The target is a PRD domain-containing protein from Bacillota.

Target sequence: MTHWAYNYQKRRSCYRLSLNYALGEKSDSKDGMKYAKMIGSIVNLVRYTLNMKMDQENIHYSRFITHVKFFVERFYADKLLSDQEKMLFEQIAHLYPQAMDVAFKIKDYIKQVHSIVIPNDELTYLAVHIHRLISYQQLK

Starting binder: MSDAARLFELFEEEFKEEGKGRSSPSRRLQRSIARFFRRLFDPDDPPFDSDEDVLEIFRIFLRVMRESQKQQ

Computed backbone of the complex, before any changes:
């Protein structure tokens, strides 16, 4: 049995805590403030770009924010995914061009604000989750 | 019985080569997806929040593989 599956079941209870952290937990520390600020900026960029009305009871919105939080954690920990899977990146860009276009806007934002160029494997990550969000919106 | 755990085990097993000496585009993409997930997986803090979250992600990558096969 995989170690990941065991830890996955243990993490189920943390979903609500991650959402509270992302959506407006007040923090007196500079680290907590910068995480919340960056998560909020990325989420607002995506919401504005997609012209999306977000139902606060929408699990797909909440889950998207959680994955933005995971990305931001890698960003500040200096653990961004390096460019290793070019074929996968190209397939995602081909199949989900709208989602990848939004991911490139996030890349541009981060370059402009933080002077850091995020790698293409992180764009693959972001585009997957943006596509999940777009897919839900199109069902409505 | 976790479909996500089963899918992860299948990706781990697919790195074995049979000795036929070929590597199809579908198999290369499958290995690419497996490596991509392995880099995301932190045994101390996995970056997934639920069974449904992981299954939706795997369904997306299964669709990516299926669509790449239609290109040939």

All structures and changes in binding described here come from computation, not from measurement.

The first mutant, P43L with R63E, is predicted to be helpful relative to the starting binder. In the binder's third helix, R63 only grazes target Y96, whereas E63 hydrogen-bonds to it, as a carboxylate readily does with a tyrosine hydroxyl. In the loop, P43 has no stable partner and L43 just brushes target R11 and R74. The hydrogen bond seems the likelier cause, though neither substitution is tested alone. Both are kept, and this mutant becomes the baseline.

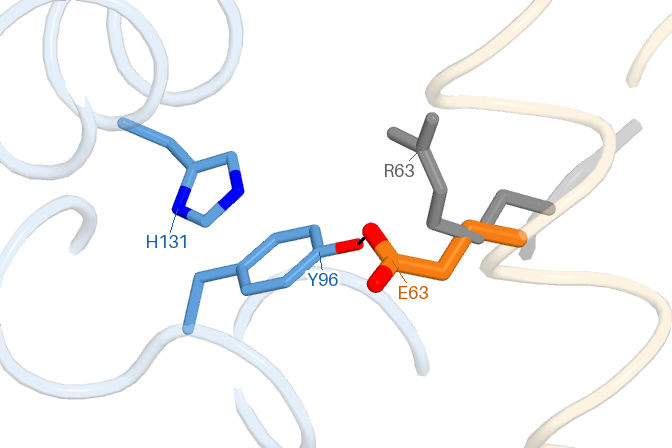
R63E beside target Y96 and H131, with the old side chain gray, the new one orange and target residues blue. Only one of the repeated predictions is pictured each time, with dashes for its possible hydrogen bonds; some don't hold up in repeat predictions, and the text doesn't count them.

Adding P25E, I57T and S68Y is predicted to be helpful. In the third helix, I57 rests against target H129, while the smaller, polar T57 hydrogen-bonds to target R132. Further along, S68 hardly reaches target Q91, but the ring of Y68 lies against target M87 and Q91. Position 25, in the second helix, skims target M87 either way. The new contacts plausibly outweigh a lost salt bridge from binder E56 to target R132, and all three substitutions join the baseline.

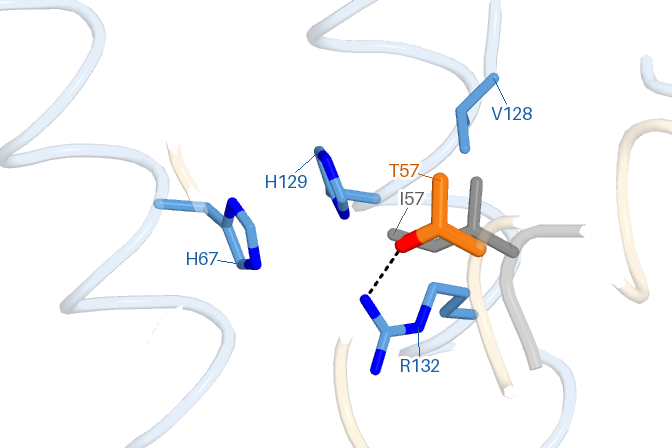
I57T among target H67, V128, H129 and R132.

The pair D53A and E56Q is predicted to be harmful and is dropped. Near the start of the third helix, D53 forms salt bridges with target R63 and R132 and a hydrogen bond with target H67. Alanine can make none of these. Q56 gains a hydrogen bond to target R132, and binder E52 pairs with target R63, but these apparently cannot replace a carboxylate held between two arginines.

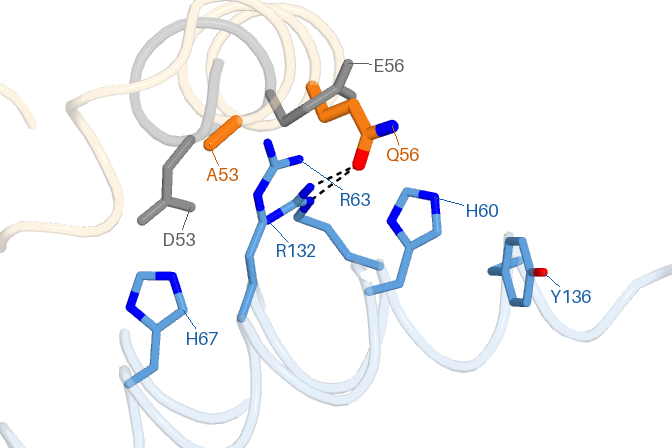
D53A and E56Q near target R63, H67 and R132.

With S50G and D53Q, the predicted effect is very harmful. Q53 still lies against target H67 but has no charge to offer the arginines. In the loop, glycine removes the hydrogen bond from S50 to target R63, and binder D49 loses its salt bridge to the same residue. Depriving that arginine of several partners at once may explain the size of the loss.

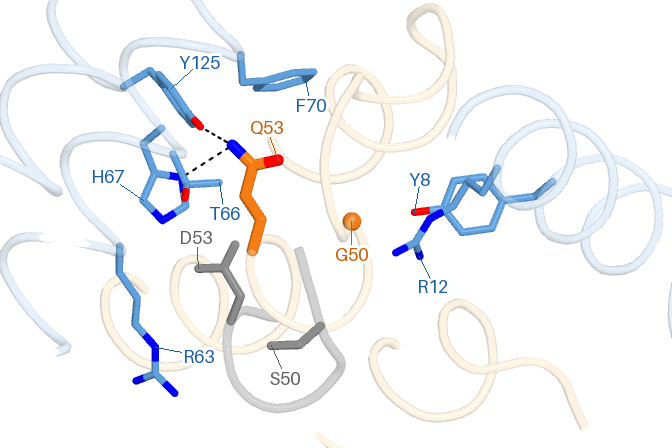
D53Q and S50G with target R12, R63, T66 and H67.

F41E, D44P and D51E together are predicted to be harmless, but without a gain the baseline stands. F41, in the second helix, gives up its packing against target W4 and Y8. D51 loses a salt bridge to target R12, and loop residue D44 a faint touch on target R11. None of the replacements finds a lasting partner, which suggests that these contacts near the target's N-terminus are dispensable.

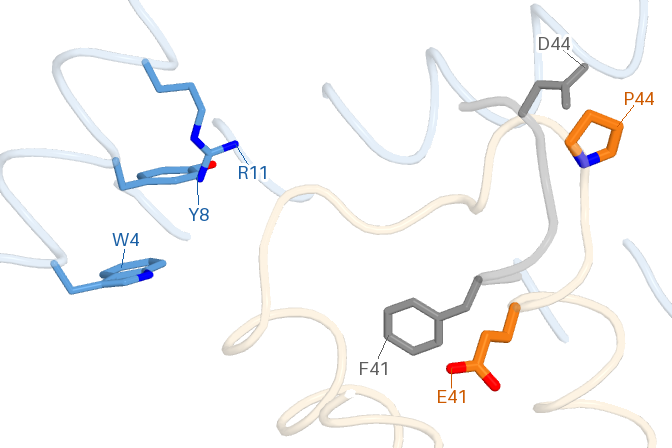
F41E and D44P near target W4, Y8 and R11.

Combining E56Q with F61L makes no real difference to predicted binding. Position 56 grazes target R132 as either acid or amide. In the same helix, F61 spans target L88 and V128, while the smaller leucine keeps only L88. Binder L29 and F36 also lose some packing, but binder V64 picks up target I92, so the hydrophobic face seems able to adjust.

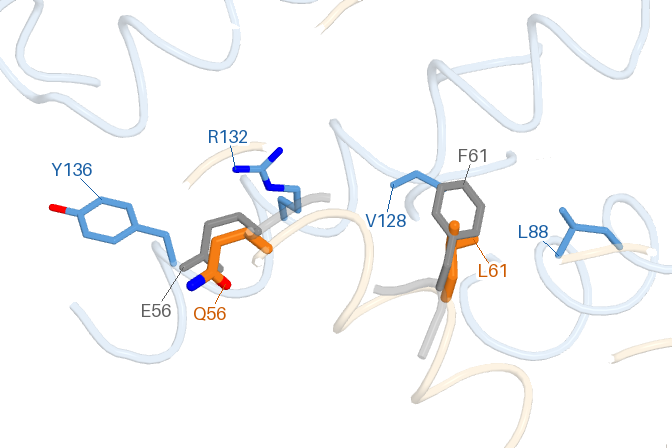
F61L and E56Q with target L88, V128, R132 and Y136.

The mutant carrying S32Q, R35S and D49S is predicted to be strongly harmful. In the baseline, the second helix holds target E85 through a hydrogen bond from S32 and a salt bridge from R35, while loop residue D49 pairs with target R63 and makes a backbone hydrogen bond to target R16. S35 and S49 hold nothing steadily, and the binder shifts so that Q32 meets target Y8. Releasing two separate polar anchors together may be what lets it move.

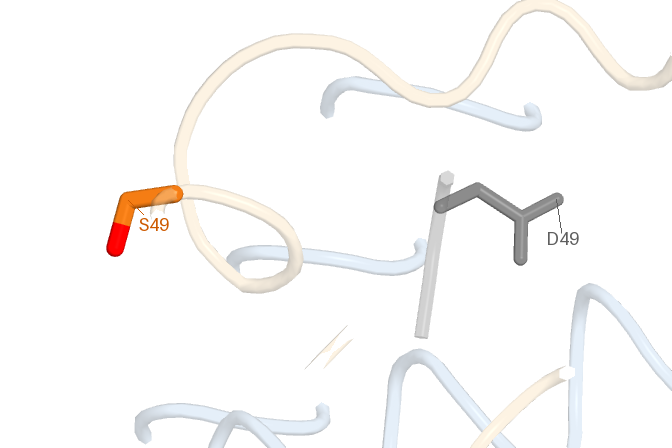
D49S, with the old binder laid onto the new pose and no target residue close enough to draw.

Paired with Q71R, S32Q is predicted to be harmless. Q32 trades serine's hydrogen bond to target E85 for packing there and hydrogen bonds to the backbone of target M87 and L88. Near the binder's C-terminus, R71 hydrogen-bonds to target Q91, which Q71 only brushes. The added contacts bring no net gain, and S32Q alone looks unlikely to explain the previous loss.

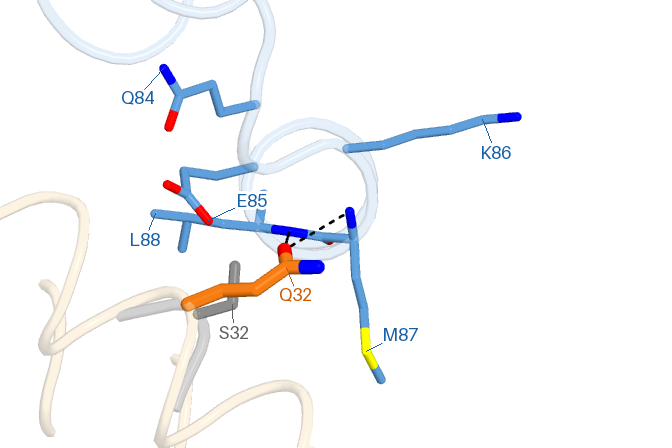
S32Q beside target Q84, E85, K86, M87 and L88.

S32Q with E56Q leaves predicted binding about where it was. Q32 again reaches the backbone of target M87 and L88, and position 56 stays at the fringe of target R132. E56Q has now been tolerated in two settings, which points to D53A as the damaging half of their earlier pairing.

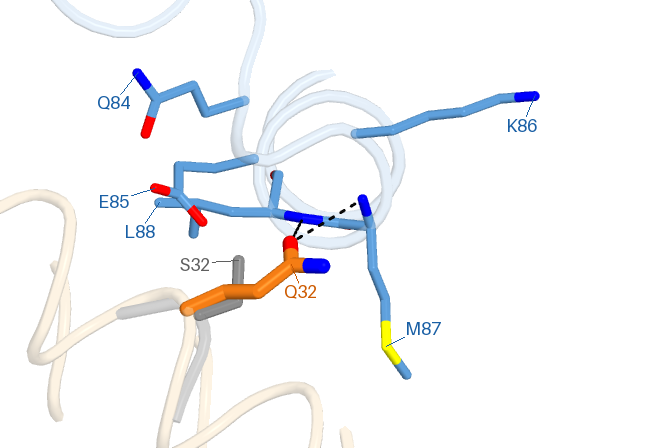
S32Q against the target stretch from Q84 to L88.

F36N together with D53R is predicted to be severely harmful. F36, in the second helix, normally nestles among target L81, E85, L88, D121, T124 and Y125, a pocket that asparagine is probably too small and polar to fill. D53R would put a positive charge beside target R63 and R132. The mutant cannot be placed reliably on the target, so both explanations rest on the old contacts alone.

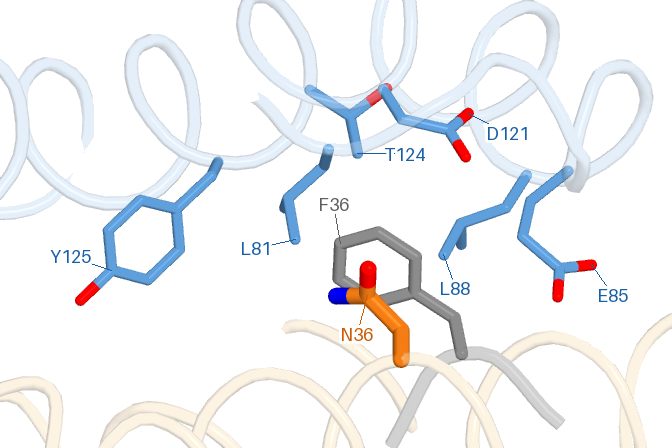
F36N with target L81, E85, L88, D121, T124 and Y125.

For F48L with E56F, the prediction is very harmful. Loop residue F48 lightly touches target Y8, Y15, H67 and F70, and leucine keeps none of them. F56 settles against target V128 and R132, where glutamate made little contact, yet binder L29, R38 and L40 lose packing. F48 may shape the loop, or the new ring may disturb the fit, but the contacts do not clearly explain so large a loss.

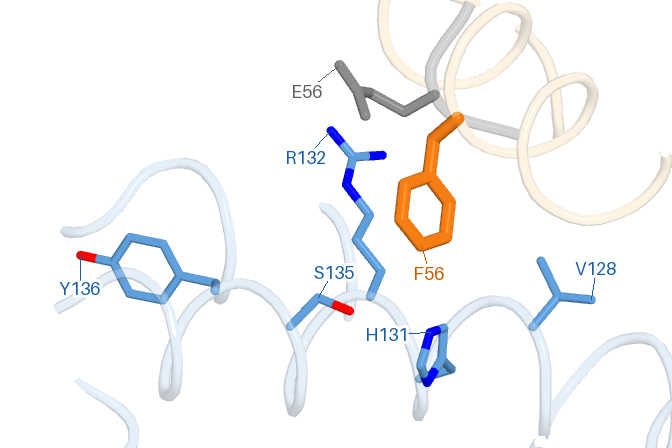
E56F near target V128, H131, R132, S135 and Y136.

The double alanine mutant, F41A and D53A, is predicted to be harmful. A41 leaves target W4 and Y8, and A53 gives up the bonds to target R63, H67 and R132. Binder E52 again pairs with target R63 without restoring the loss. Since an earlier mutant tolerates losing the F41 ring, the missing aspartate is the likelier cause.

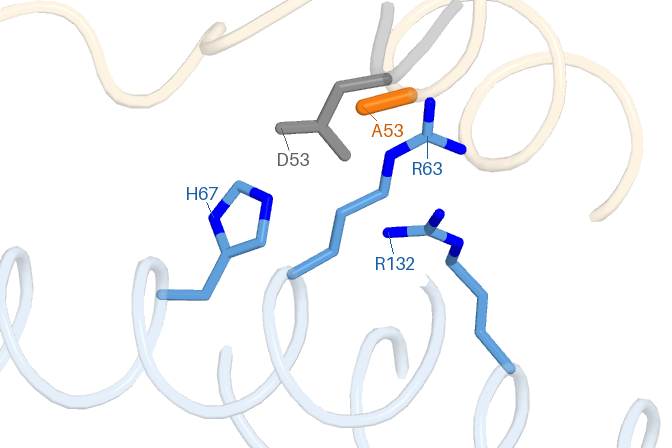
D53A facing target R63, H67 and R132.

R35E and D45E come out as harmless in the prediction. E35 loses arginine's salt bridge to target E85 but still lies against it. In the loop, D45 rests on target Y15, whereas E45 meets target S18 and approaches the like charge of target E73. Both positions may be exposed enough for water to soften the repulsion.

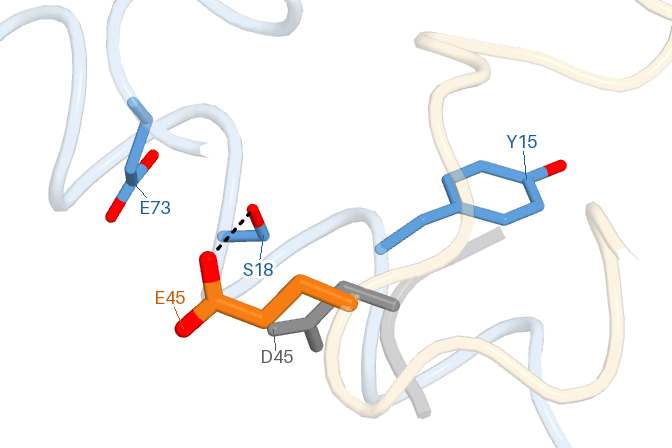
D45E with target Y15, S18 and E73.

Introducing E12D and Q71V is predicted to be neutral. Shortening E12 in the first helix removes its packing against target T2 and W4, and V71 loses glutamine's light touches on target Q91, H94 and L95. These outlying contacts appear to contribute little.

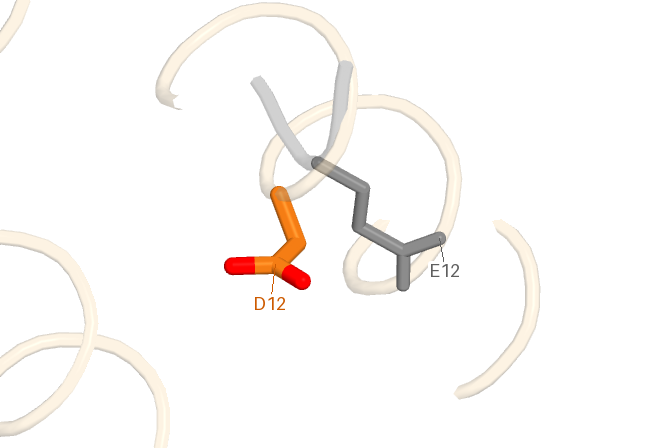
E12D, with the old binder laid onto the new pose and no target residue near enough to show.

L40E with P47R is predicted to be harmful. Loop residue P47 fits against target F70 and Y125 and makes a backbone hydrogen bond to target H67. Arginine keeps only the F70 contact, though it adds a salt bridge to target E73. In the second helix, L40 lies on target L81, while E40 moves to target Y125. Charged side chains probably suit this largely nonpolar patch poorly, but the two effects cannot be separated.

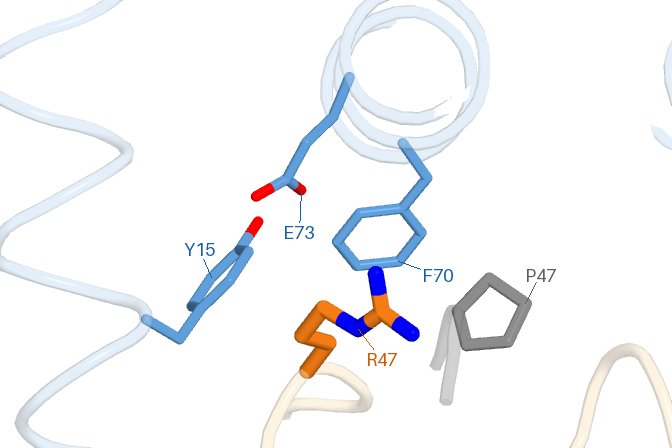
P47R near target Y15, F70 and E73, with the old binder laid onto the new pose.

A severely harmful result is predicted for F36R with V64Y. Arginine would bring a charge into the largely hydrophobic pocket that F36 fills, and tyrosine might crowd target L95 and Y96, against which the compact V64 sits. No trustworthy bound arrangement emerges, so the new contacts are unknown.

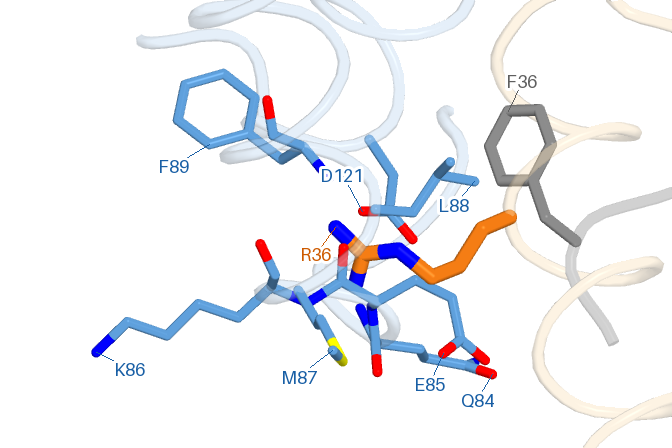
F36R near target E85, M87, L88 and D121, with the mutant laid onto the earlier design's pose.

The triple mutant F36T, D49W and E52Y is predicted to be harmful. T36 retains only target L88 from phenylalanine's pocket. W49 lies against target H67 and loses the salt bridge to target R63, while Y52 exchanges a slight touch on that arginine for a hydrogen bond to target H60. Binder P47 also parts from target H67 and F70. Every mutant lacking F36 fares worse, which suggests that the ring matters, although it is never changed alone.

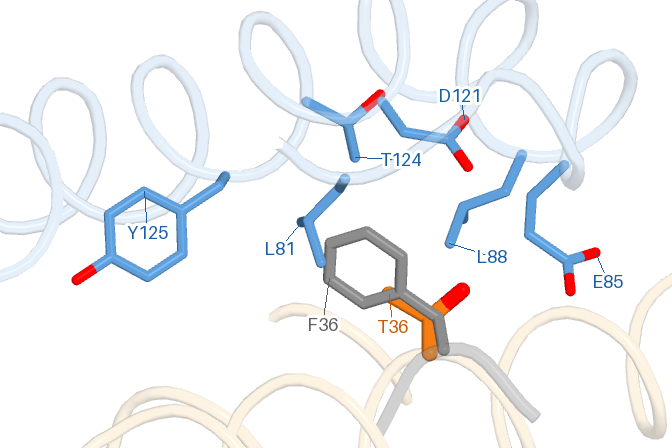
F36T among target L81, E85, L88, D121, T124 and Y125.

S32A and Q71N are predicted to be harmless. A32 loses the hydrogen bond to target E85 and merely skims it and target L88, while N71 drops glutamine's faint contacts around target Q91. Neither original side chain seems necessary when the rest of the interface is intact.

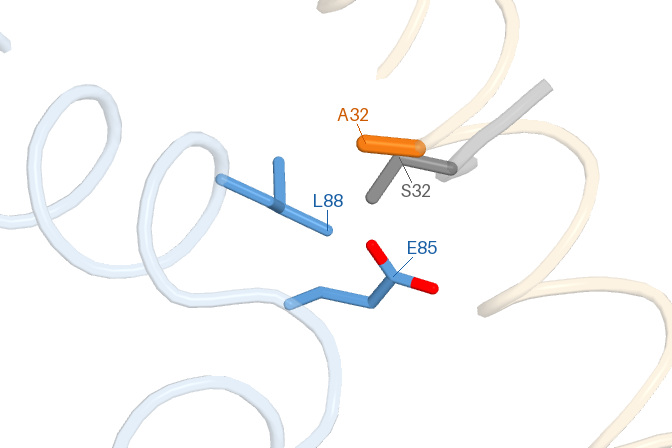
S32A beside target E85 and L88.

Together, L29W, S32K and I60S are predicted to be very harmful. W29 covers the same target residues as leucine, M87, L88 and Q91, and K32 swaps the hydrogen bond to target E85 for packing on target M87. In the third helix, I60 fits against target Y96, V128 and R132, whereas serine scarcely reaches the latter two. That lost packing is a plausible cause, but added bulk may also matter, since neighbouring binder residues R28 and I33 lose their contacts.

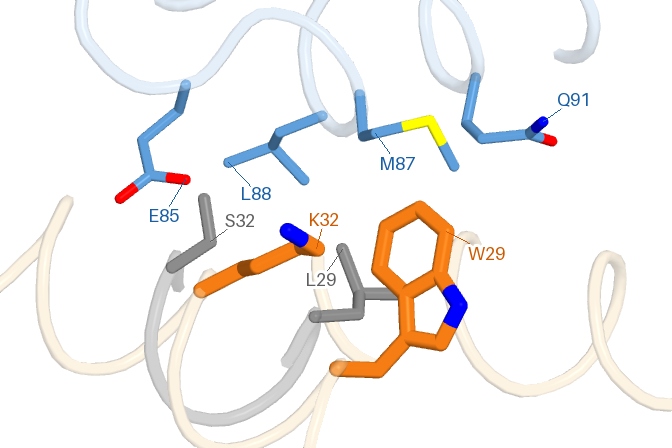
L29W and S32K with target E85, M87, L88 and Q91.

The best design overall is the second mutant, which carries P25E, P43L, I57T, R63E and S68Y. It is predicted to bind better than the start, with a confidently modelled interface.

Final binder: MSDAARLFELFEEEFKEEGKGRSSESRRLQRSIARFFRRLFDLDDPPFDSDEDVLETFRIFLEVMREYQKQQ

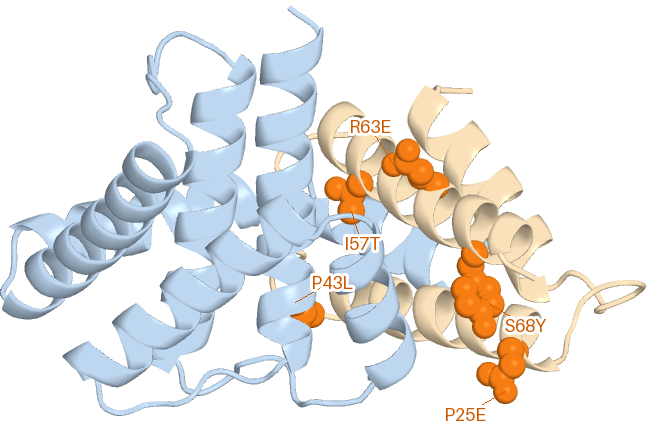
The whole final complex, with the target pale blue, the binder pale orange and side chains that differ from the start as orange spheres.

The predictions favor a binder that meets the target's basic patch with acid and its nonpolar surfaces with well-fitted hydrophobic side chains. The clearest case is aspartate at binder position 53, engaging target R63, H67 and R132, probably supported by binder D49 and S50. Combined substitutions also favor phenylalanine at 36 for the pocket around target L81, L88 and Y125, and nonpolar side chains at binder L40, P47 and I60. In the binder's third helix, the gains come with hydrogen-bonding T57 and E63 and aromatic Y68.

Binder positions 12, 35, 41, 44, 45, 51 and 71 appear more forgiving, as do alanine or glutamine at 32, glutamine at 56 and leucine at 61. The predictions argue against neutralizing or reversing the charge at 53, putting polar or charged residues at the main hydrophobic positions, combining a smaller residue at 48 with a bulky one at 56, and loosening the holds on target E85 and R63 at the same time.